# Fitting an antibody to the strands of ribosomal protein uL30

The antibody in this design covers a mixed surface on large ribosomal subunit protein uL30. Strands bearing lysines, glutamates and small hydrophobic side chains lie between a positively charged helix and an acidic tail.

Target sequence: MPKKLKIKLVKSPIGYSWDQKDTVKRLGLKKLNQVVIKDDLPQIRGMIRKVKHLVEVEEIEEGGSNA

Starting antibody variable domains: VH: QVQLVQSGAEVKKPGASVKVSCKASGYTFTSSAVHWVRQAPGQGLEWMGRINPSLDMEKYAPRLQDRVTMTRDTSTSTVYMELSSLRSEDTAVYYCARRLDGNLPGKAVWGQGTTVTVSS VL: DVVMTQSPLSLPVTLGQPASISCKSSQSDVDNIGDTSFNWFQQRPGQSPRRLIYKVSNRVSGVPDRFSGSGSGTDFTLKISRVEAEDVGVYYCMQTSFSSSTFGQGTRLEIK

Predicted structure:
């Protein structure tokens, strides 16, 4: 079953490097407390690690209702 | 087969620290968070925190966050929980576990438990 | 901190009769996606806990169908339609979240 990640922006990226701000934007996180769902892929985990001080993460599996 | 194997029992004096290990096998270690849960004798389960090894992210229960540290060693597929400034109330069985998140289907996997006894 | 309050804390039941365990959360943990991250666990005497129910109402594979979970918001219930001798143990609810997770105090089920 493909696993997904719920990612929540819990801290403002203001005052952090351009690279970290861009990473938050590329994750689709536009405002504080917003939650997005992304596929659990190596590149997504890499982006999360870059901004781990700005986000919180929960592992989920969509489609688990059929499993 | 997915397994979590913990280090052996510990006897400690008040004020000391304890570090419990939890070695994972049978799955991709970095793909899943590991939780720590303790249970004092005759008491209920208490969530202590979790660590996501791939993300190197930790969250701790607010009651314990000033005394608990969780770390990982990806080369040995092992997570660690260290509890400092031990008191007699910290006497408990300490479990590591995976797949405790309420949105993850399937069975949870628990380590065998590590008894930590804190006595003067 | 989220507090999970179970009732009753002690539940003596006649073999073959139904049992019902309530769990109330001090705050709802429904995010903007609409998921509810909520478990029920069973701990038999001398054993590690095992998960019975995830996502409020989904039975884990191998859990008998006499176990069912329900609820929404802050109120959740575990039911056992006909209690069997093997059901003796302590039952815990658990809510998981981004920031922390919390177990209820436990409900001790015994055959009277």

All the structures and effects described here are predictions from a model, and none has been checked in an experiment. Each step makes one or more swaps in the parent, the best design so far. Antibody residues are marked heavy or light, and unmarked residues belong to the target. Numbering runs sequentially along each chain.

## The heavy loops and the acidic strand

What happens when heavy F29S, heavy N103F and light N32D arrive together? Heavy F29 has no lasting target contact, heavy N103 hydrogen-bonds to E58 and the E61 backbone while touching I60, and light N32 rests on V35. The trio is predicted to be harmless, and the parent stays. The new phenylalanine lies against E58 and I60, but the hydrogen bond to E58 goes and the V35 contact fades, so gains and losses may cancel.

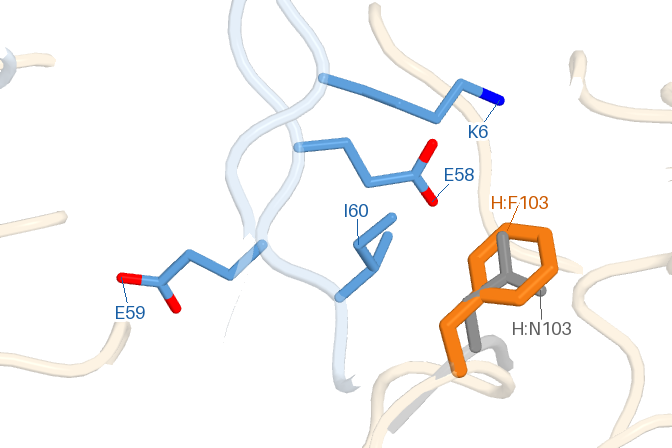
Heavy N103F is shown near K6, E58, E59 and I60, with the old side chain gray, the new one orange and target residues blue. Only one of the repeated predictions is pictured each time, with dashes for its possible hydrogen bonds; only those that persist from model to model count as bonds in the text.

How does heavy D101G fare, replacing a CDR-H3 aspartate close to E58 and E59? It comes out ahead in the prediction and becomes the parent. Glycine makes no stable contact, so the benefit probably comes from removing repulsion between negative charges.

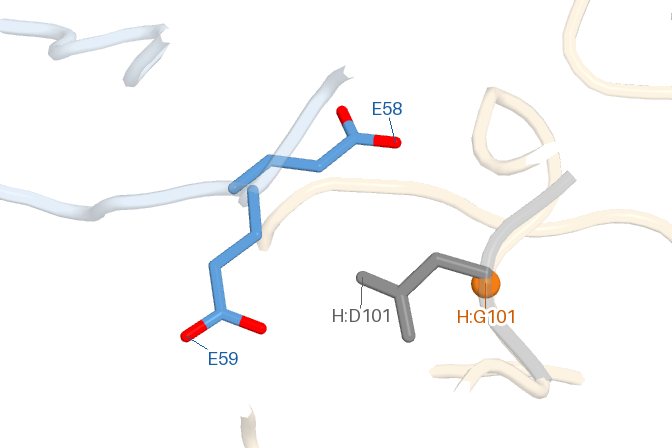
Heavy D101G appears beside E58 and E59.

What about heavy N52I with heavy N103Y? The first asparagine, in CDR-H2, hydrogen-bonds to R45 and E59, while the second bonds to E58 and touches I60. The pair is predicted to be helpful, and both swaps carry forward. Isoleucine settles against V57, and tyrosine against K6, E58 and I60. Trading polar bonds for close packing may suit this surface, though this step cannot separate the swaps.

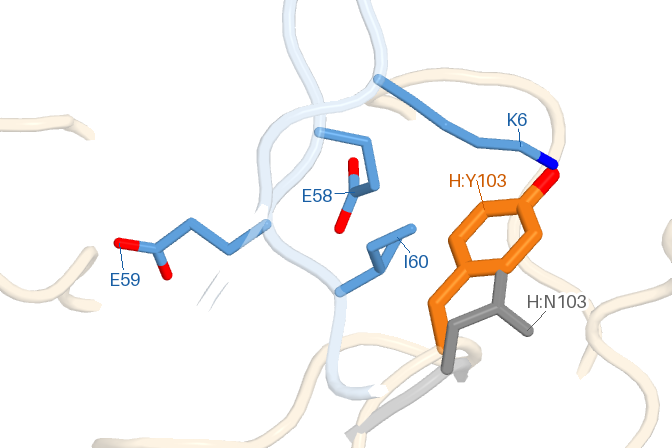
Heavy N103Y is shown with K6, E58, E59 and I60.

Can leucine and phenylalanine trade places, through heavy L55F and light F98L? Heavy L55 leans on R45 and I48 in the helix, while light F98 in CDR-L3 covers K6, I7, K8, V35, E56 and V57. This variant comes out far behind in the prediction. Most contacts survive, although light L98 no longer reaches I7. Leucine may fill the strand patch poorly, or the new ring may crowd the helix.

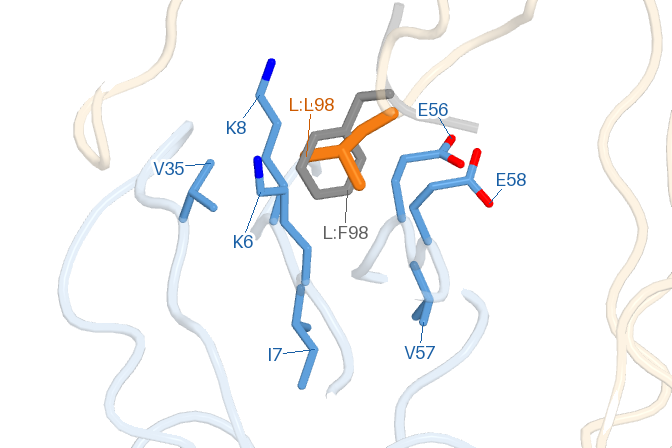
Light F98L is drawn with K6, I7, K8, V35, E56, V57 and E58.

What follows from heavy P53I, heavy Y103N and light D35N? The proline has no regular partner, the tyrosine touches K6, E58 and I60, and the CDR-L1 aspartate forms a salt bridge with K6. The prediction is a draw, leaving the parent in place. Heavy N103 regains its bond to E58, perhaps offsetting the lost salt bridge.

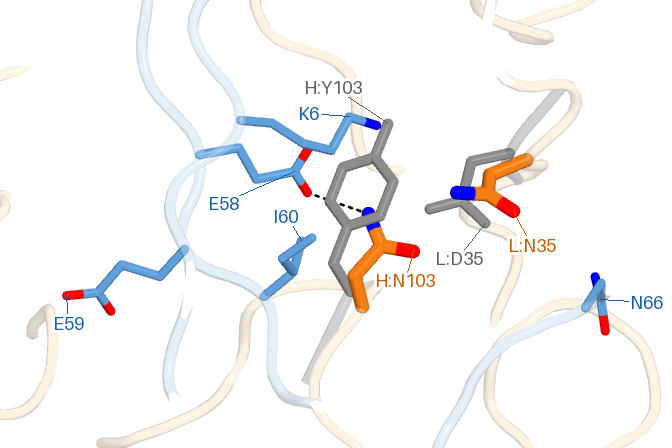
Heavy Y103N and light D35N appear with K6, E58, E59, I60 and N66.

And heavy Y103N alone, taking the ring away from K6, E58 and I60? It is predicted to be harmless, and the parent keeps its tyrosine. Asparagine bonds to E58 and the E61 backbone instead. Since either residue serves, heavy N52I probably supplies the earlier gain.

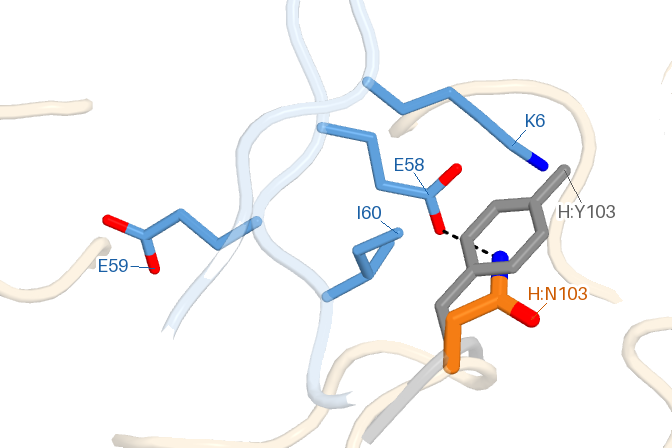
Heavy Y103N is shown beside K6, E58, E59 and I60.

Where do heavy R99L, heavy Y103S and light S97N lead? Heavy R99 pairs with E61 but sits near the like-charged K3, heavy Y103 touches K6, E58 and I60, and light S97 has no firm contact. They come out level in the prediction and are not kept. The salt bridge and the tyrosine's contacts vanish, and heavy L104 leaves the target as heavy L100 reaches E61. CDR-H3 seems able to rearrange at little cost.

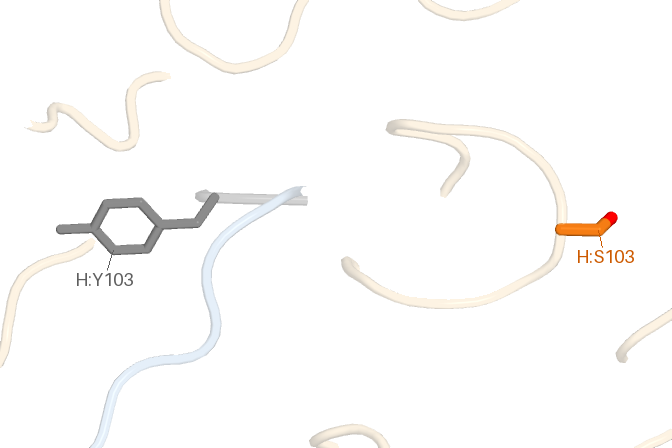
Heavy Y103S is shown with the old binder laid onto the new pose and no target residue near enough to draw.

## The helix and the edges of the site

What do heavy D56Q and light T96R do? Heavy D56 has a backbone hydrogen bond with K52, and light T96 sits against E58. Together they are predicted to be harmful. Arginine gains a salt bridge to E58 and a bond to the E59 backbone, but glutamine only grazes K52. That lost bond, or the reshuffling of CDR-H3 contacts, may outweigh the new charge pair.

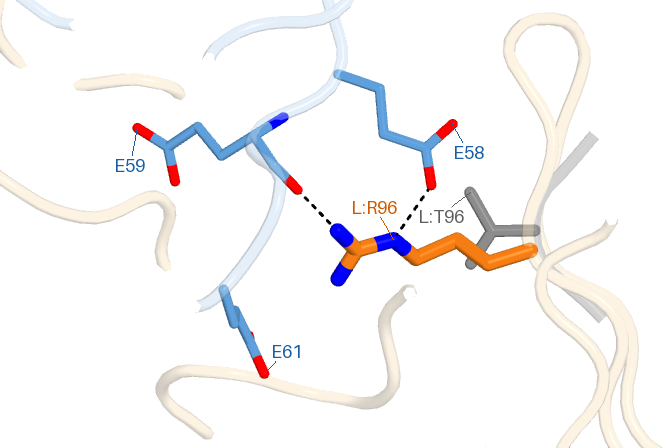
Light T96R is drawn with E58, E59 and E61.

Does anything change with heavy S31G and light N32M? The CDR-H1 serine skims R45 and E59, and the CDR-L1 asparagine bonds to the V35 backbone. The prediction hardly moves, so the parent stands. Glycine makes a backbone bond with R45 and methionine lies on Q34 and V35, apparently an even exchange.

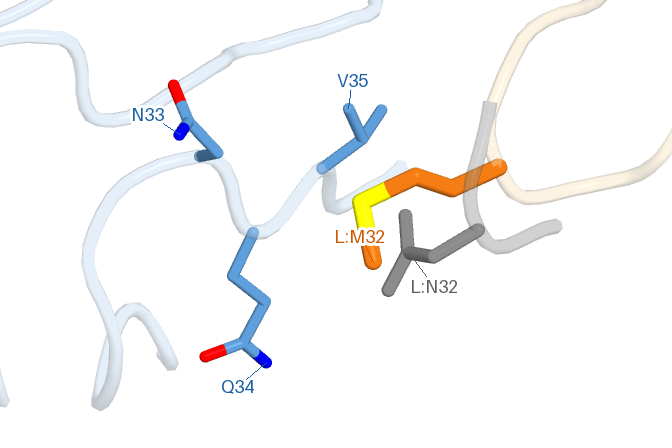
Light N32M appears beside N33, Q34 and V35.

How does the helix respond to heavy L55D, where leucine rests on R45 and I48? The swap comes out behind in the prediction. Aspartate forms salt bridges with R45 and R49, but it leaves I48, and heavy D56 loses its bond to K52. Exposed charge pairs probably repay too little for the hydrophobic contact given up.

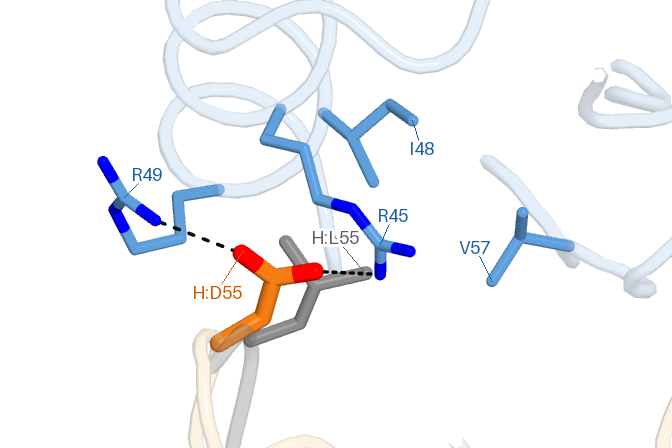
Heavy L55D is shown with R45, I48, R49 and V57.

What of heavy S32Y, at a CDR-H1 serine that just brushes E59? It is predicted to be harmless and is not carried forward. Tyrosine hydrogen-bonds to E61 while light T96 slips off E58, which may leave no net benefit.

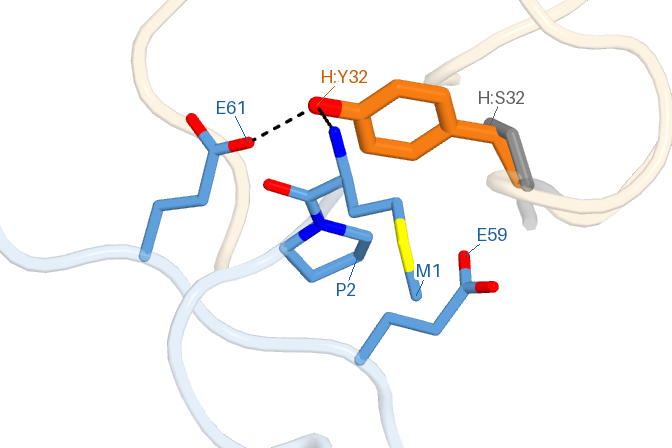
Heavy S32Y is drawn with M1, P2, E59 and E61.

## Where the strand meets the tail

How do heavy S32H, heavy R99L and heavy Y103N combine? The serine brushes E59, the arginine pairs with E61 near K3, and the tyrosine meets K6, E58 and I60. This combination comes out ahead in the prediction and becomes the parent. The new residues hardly contact the target, but the pose shifts and heavy L100 replaces heavy L104 along E59, I60 and E61. The benefit looks indirect, and no single swap can claim it, since the earlier step containing heavy R99L only draws level.

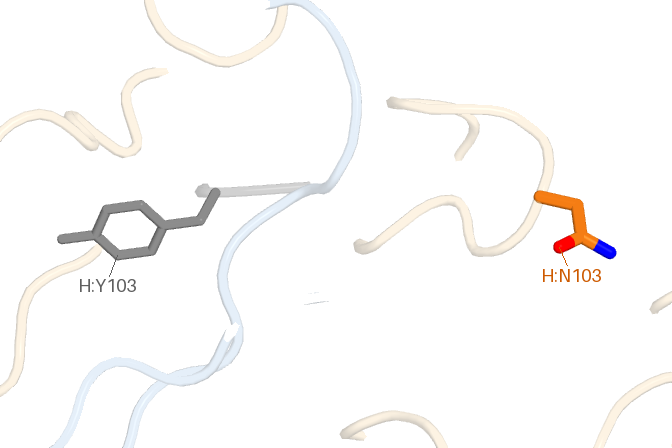
Heavy Y103N is shown with the old binder overlaid on the new pose and no target residue within drawing range.

What comes of heavy G106K with light F98H? The CDR-H3 glycine has a backbone bond to E61, and the phenylalanine spans K6 to K8, V35 and E56 to E58. The pair is predicted to be harmful. Lysine bonds to the E62 backbone instead, while histidine loses K6, I7, V35 and V57. A smaller, more polar ring probably covers this patch less well, though either swap could contribute.

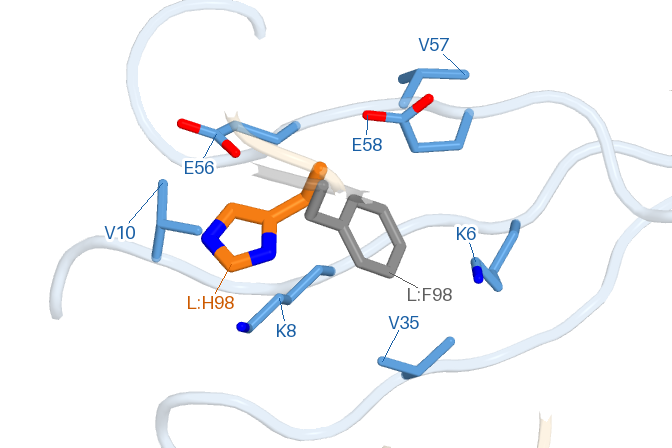
Light F98H appears with K6, K8, V10, V35, E56, V57 and E58.

What does heavy A33R bring to CDR-H1, where alanine has a backbone bond to E59? In the prediction it comes out far behind. Arginine forms a salt bridge with E59 and bonds to the V57 backbone, but the pose shifts, heavy R50 loses its own V57 bond, and heavy L55 loses part of its helix contact. The site likely lacks room for a long side chain.

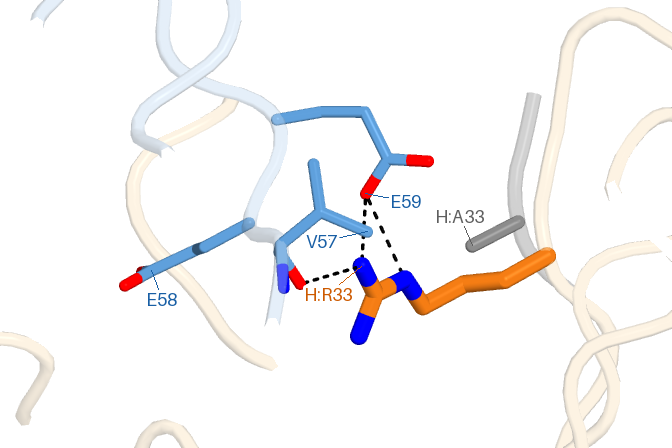
Heavy A33R is shown beside V57, E58 and E59.

How do heavy L100Y, heavy G106L and light S97Y fare? The leucine lies along E59, I60 and E61, the glycine bonds to E61, and the serine grazes E58. The set is predicted to be very harmful. Neither new heavy residue holds a contact, and light Y97 only skims K8 and E58. Heavy G101 and light K55 also lose their bonds to the tail, suggesting that the added bulk dislodges it.

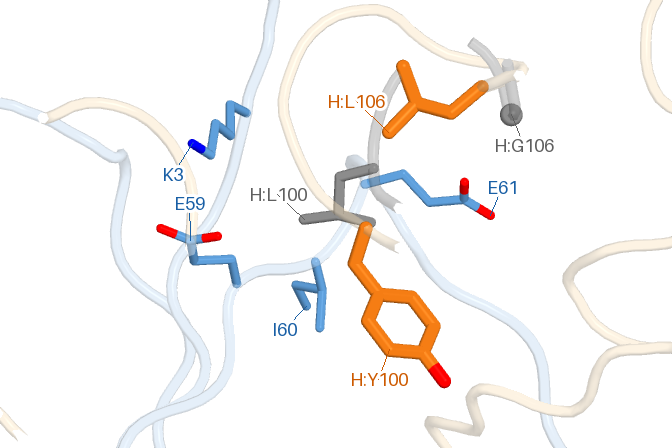
Heavy L100Y and heavy G106L are drawn with K3, E59, I60 and E61.

## CDR-L1 and the strand lysines

What is the effect of heavy S31T, heavy L100N and light D31W? Heavy S31 skims R45 and E59, heavy L100 lines E59 to E61, and light D31 touches V35 and pairs with K8. The variant comes out behind in the prediction. Threonine adds backbone bonds with K3 and R45, asparagine keeps E59 and bonds to the I60 backbone, and tryptophan merely brushes V35. Losing the K8 salt bridge or the leucine's broader contact could explain it.

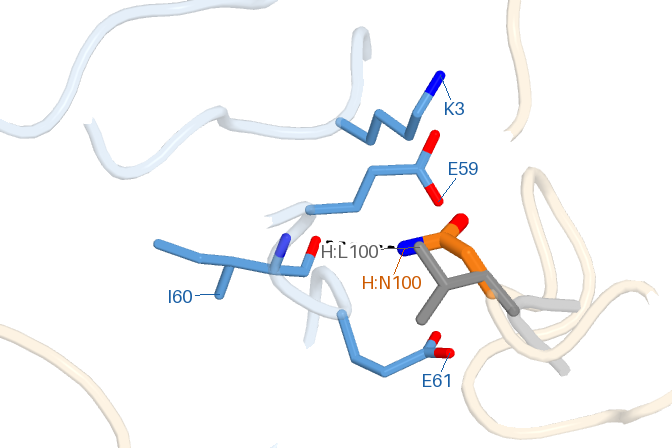
Heavy L100N appears with K3, E59, I60 and E61.

What does light D35N do alone, at the aspartate paired with K6? It is predicted to be harmful. The neutral amide makes only glancing contact with K6, I60 and N66, which points to the value of the charge. The same swap is tolerated in an earlier combination, so its cost seems to depend on the pose or the accompanying swaps.

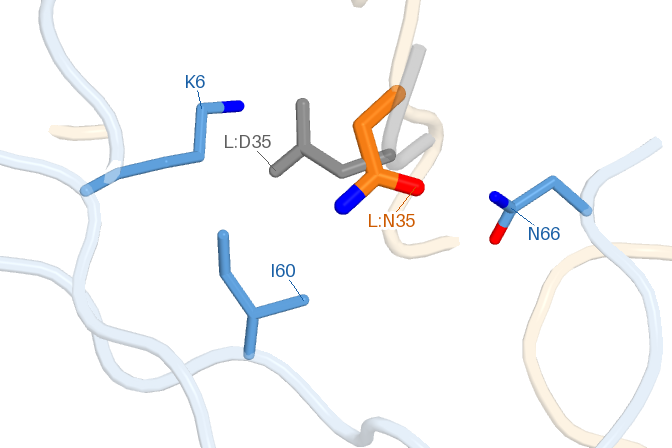
Light D35N is shown with K6, I60 and N66.

And heavy R50N with light D35M? The CDR-H2 arginine bonds to the V57 backbone and pairs with E58, while the aspartate pairs with K6. These swaps come out behind in the prediction. Asparagine has no lasting contact and methionine rests on I60, so the missing salt bridges are a likely cause, though their shares are unknown.

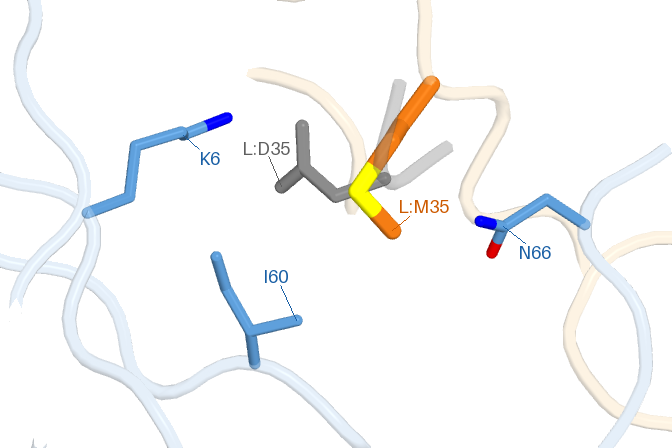
Light D35M is drawn beside K6, I60 and N66.

## The whole interface

The best design carries heavy S32H, heavy N52I, heavy R99L and heavy D101G, with heavy 103 back at asparagine and the light chain unchanged. It comes out far ahead of the start in the prediction, with a confidently modelled interface.

Final sequence: VH: QVQLVQSGAEVKKPGASVKVSCKASGYTFTSHAVHWVRQAPGQGLEWMGRIIPSLDMEKYAPRLQDRVTMTRDTSTSTVYMELSSLRSEDTAVYYCARLLGGNLPGKAVWGQGTTVTVSS VL: DVVMTQSPLSLPVTLGQPASISCKSSQSDVDNIGDTSFNWFQQRPGQSPRRLIYKVSNRVSGVPDRFSGSGSGTDFTLKISRVEAEDVGVYYCMQTSFSSSTFGQGTRLEIK

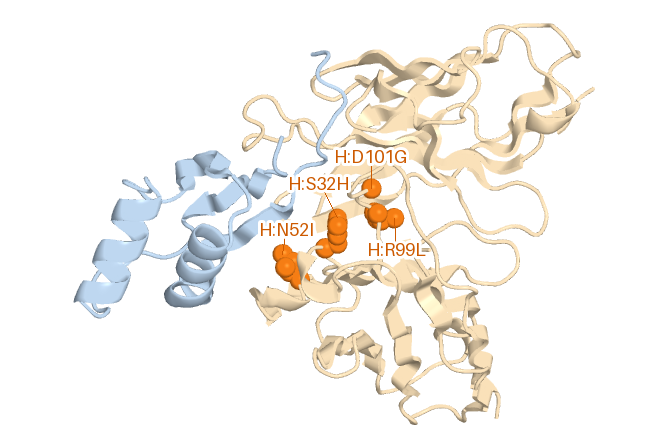
The final complex shows the target in pale blue and the binder in pale orange, with side chains that differ from the start as orange spheres.

The predictions favor hydrophobic contacts across this charged surface: phenylalanine at light 98 over the strands, isoleucine at heavy 52 on V57, leucine at heavy 55 on the helix, and leucine at heavy 100 along E59 to E61. Around them they favor matching charges, with light D31 and light D35 facing K8 and K6, and heavy R50 and heavy K59 facing E58 and E56. Small residues suit heavy 33, 101 and 106, where the backbone does the bonding, while heavy 103 tolerates variety.

They disfavor an acid beside E58 and E59, bulk where the backbone approaches the target, and a charge in place of the leucine on the helix. A new salt bridge here tends to be a poor trade when it displaces contacts that already fit.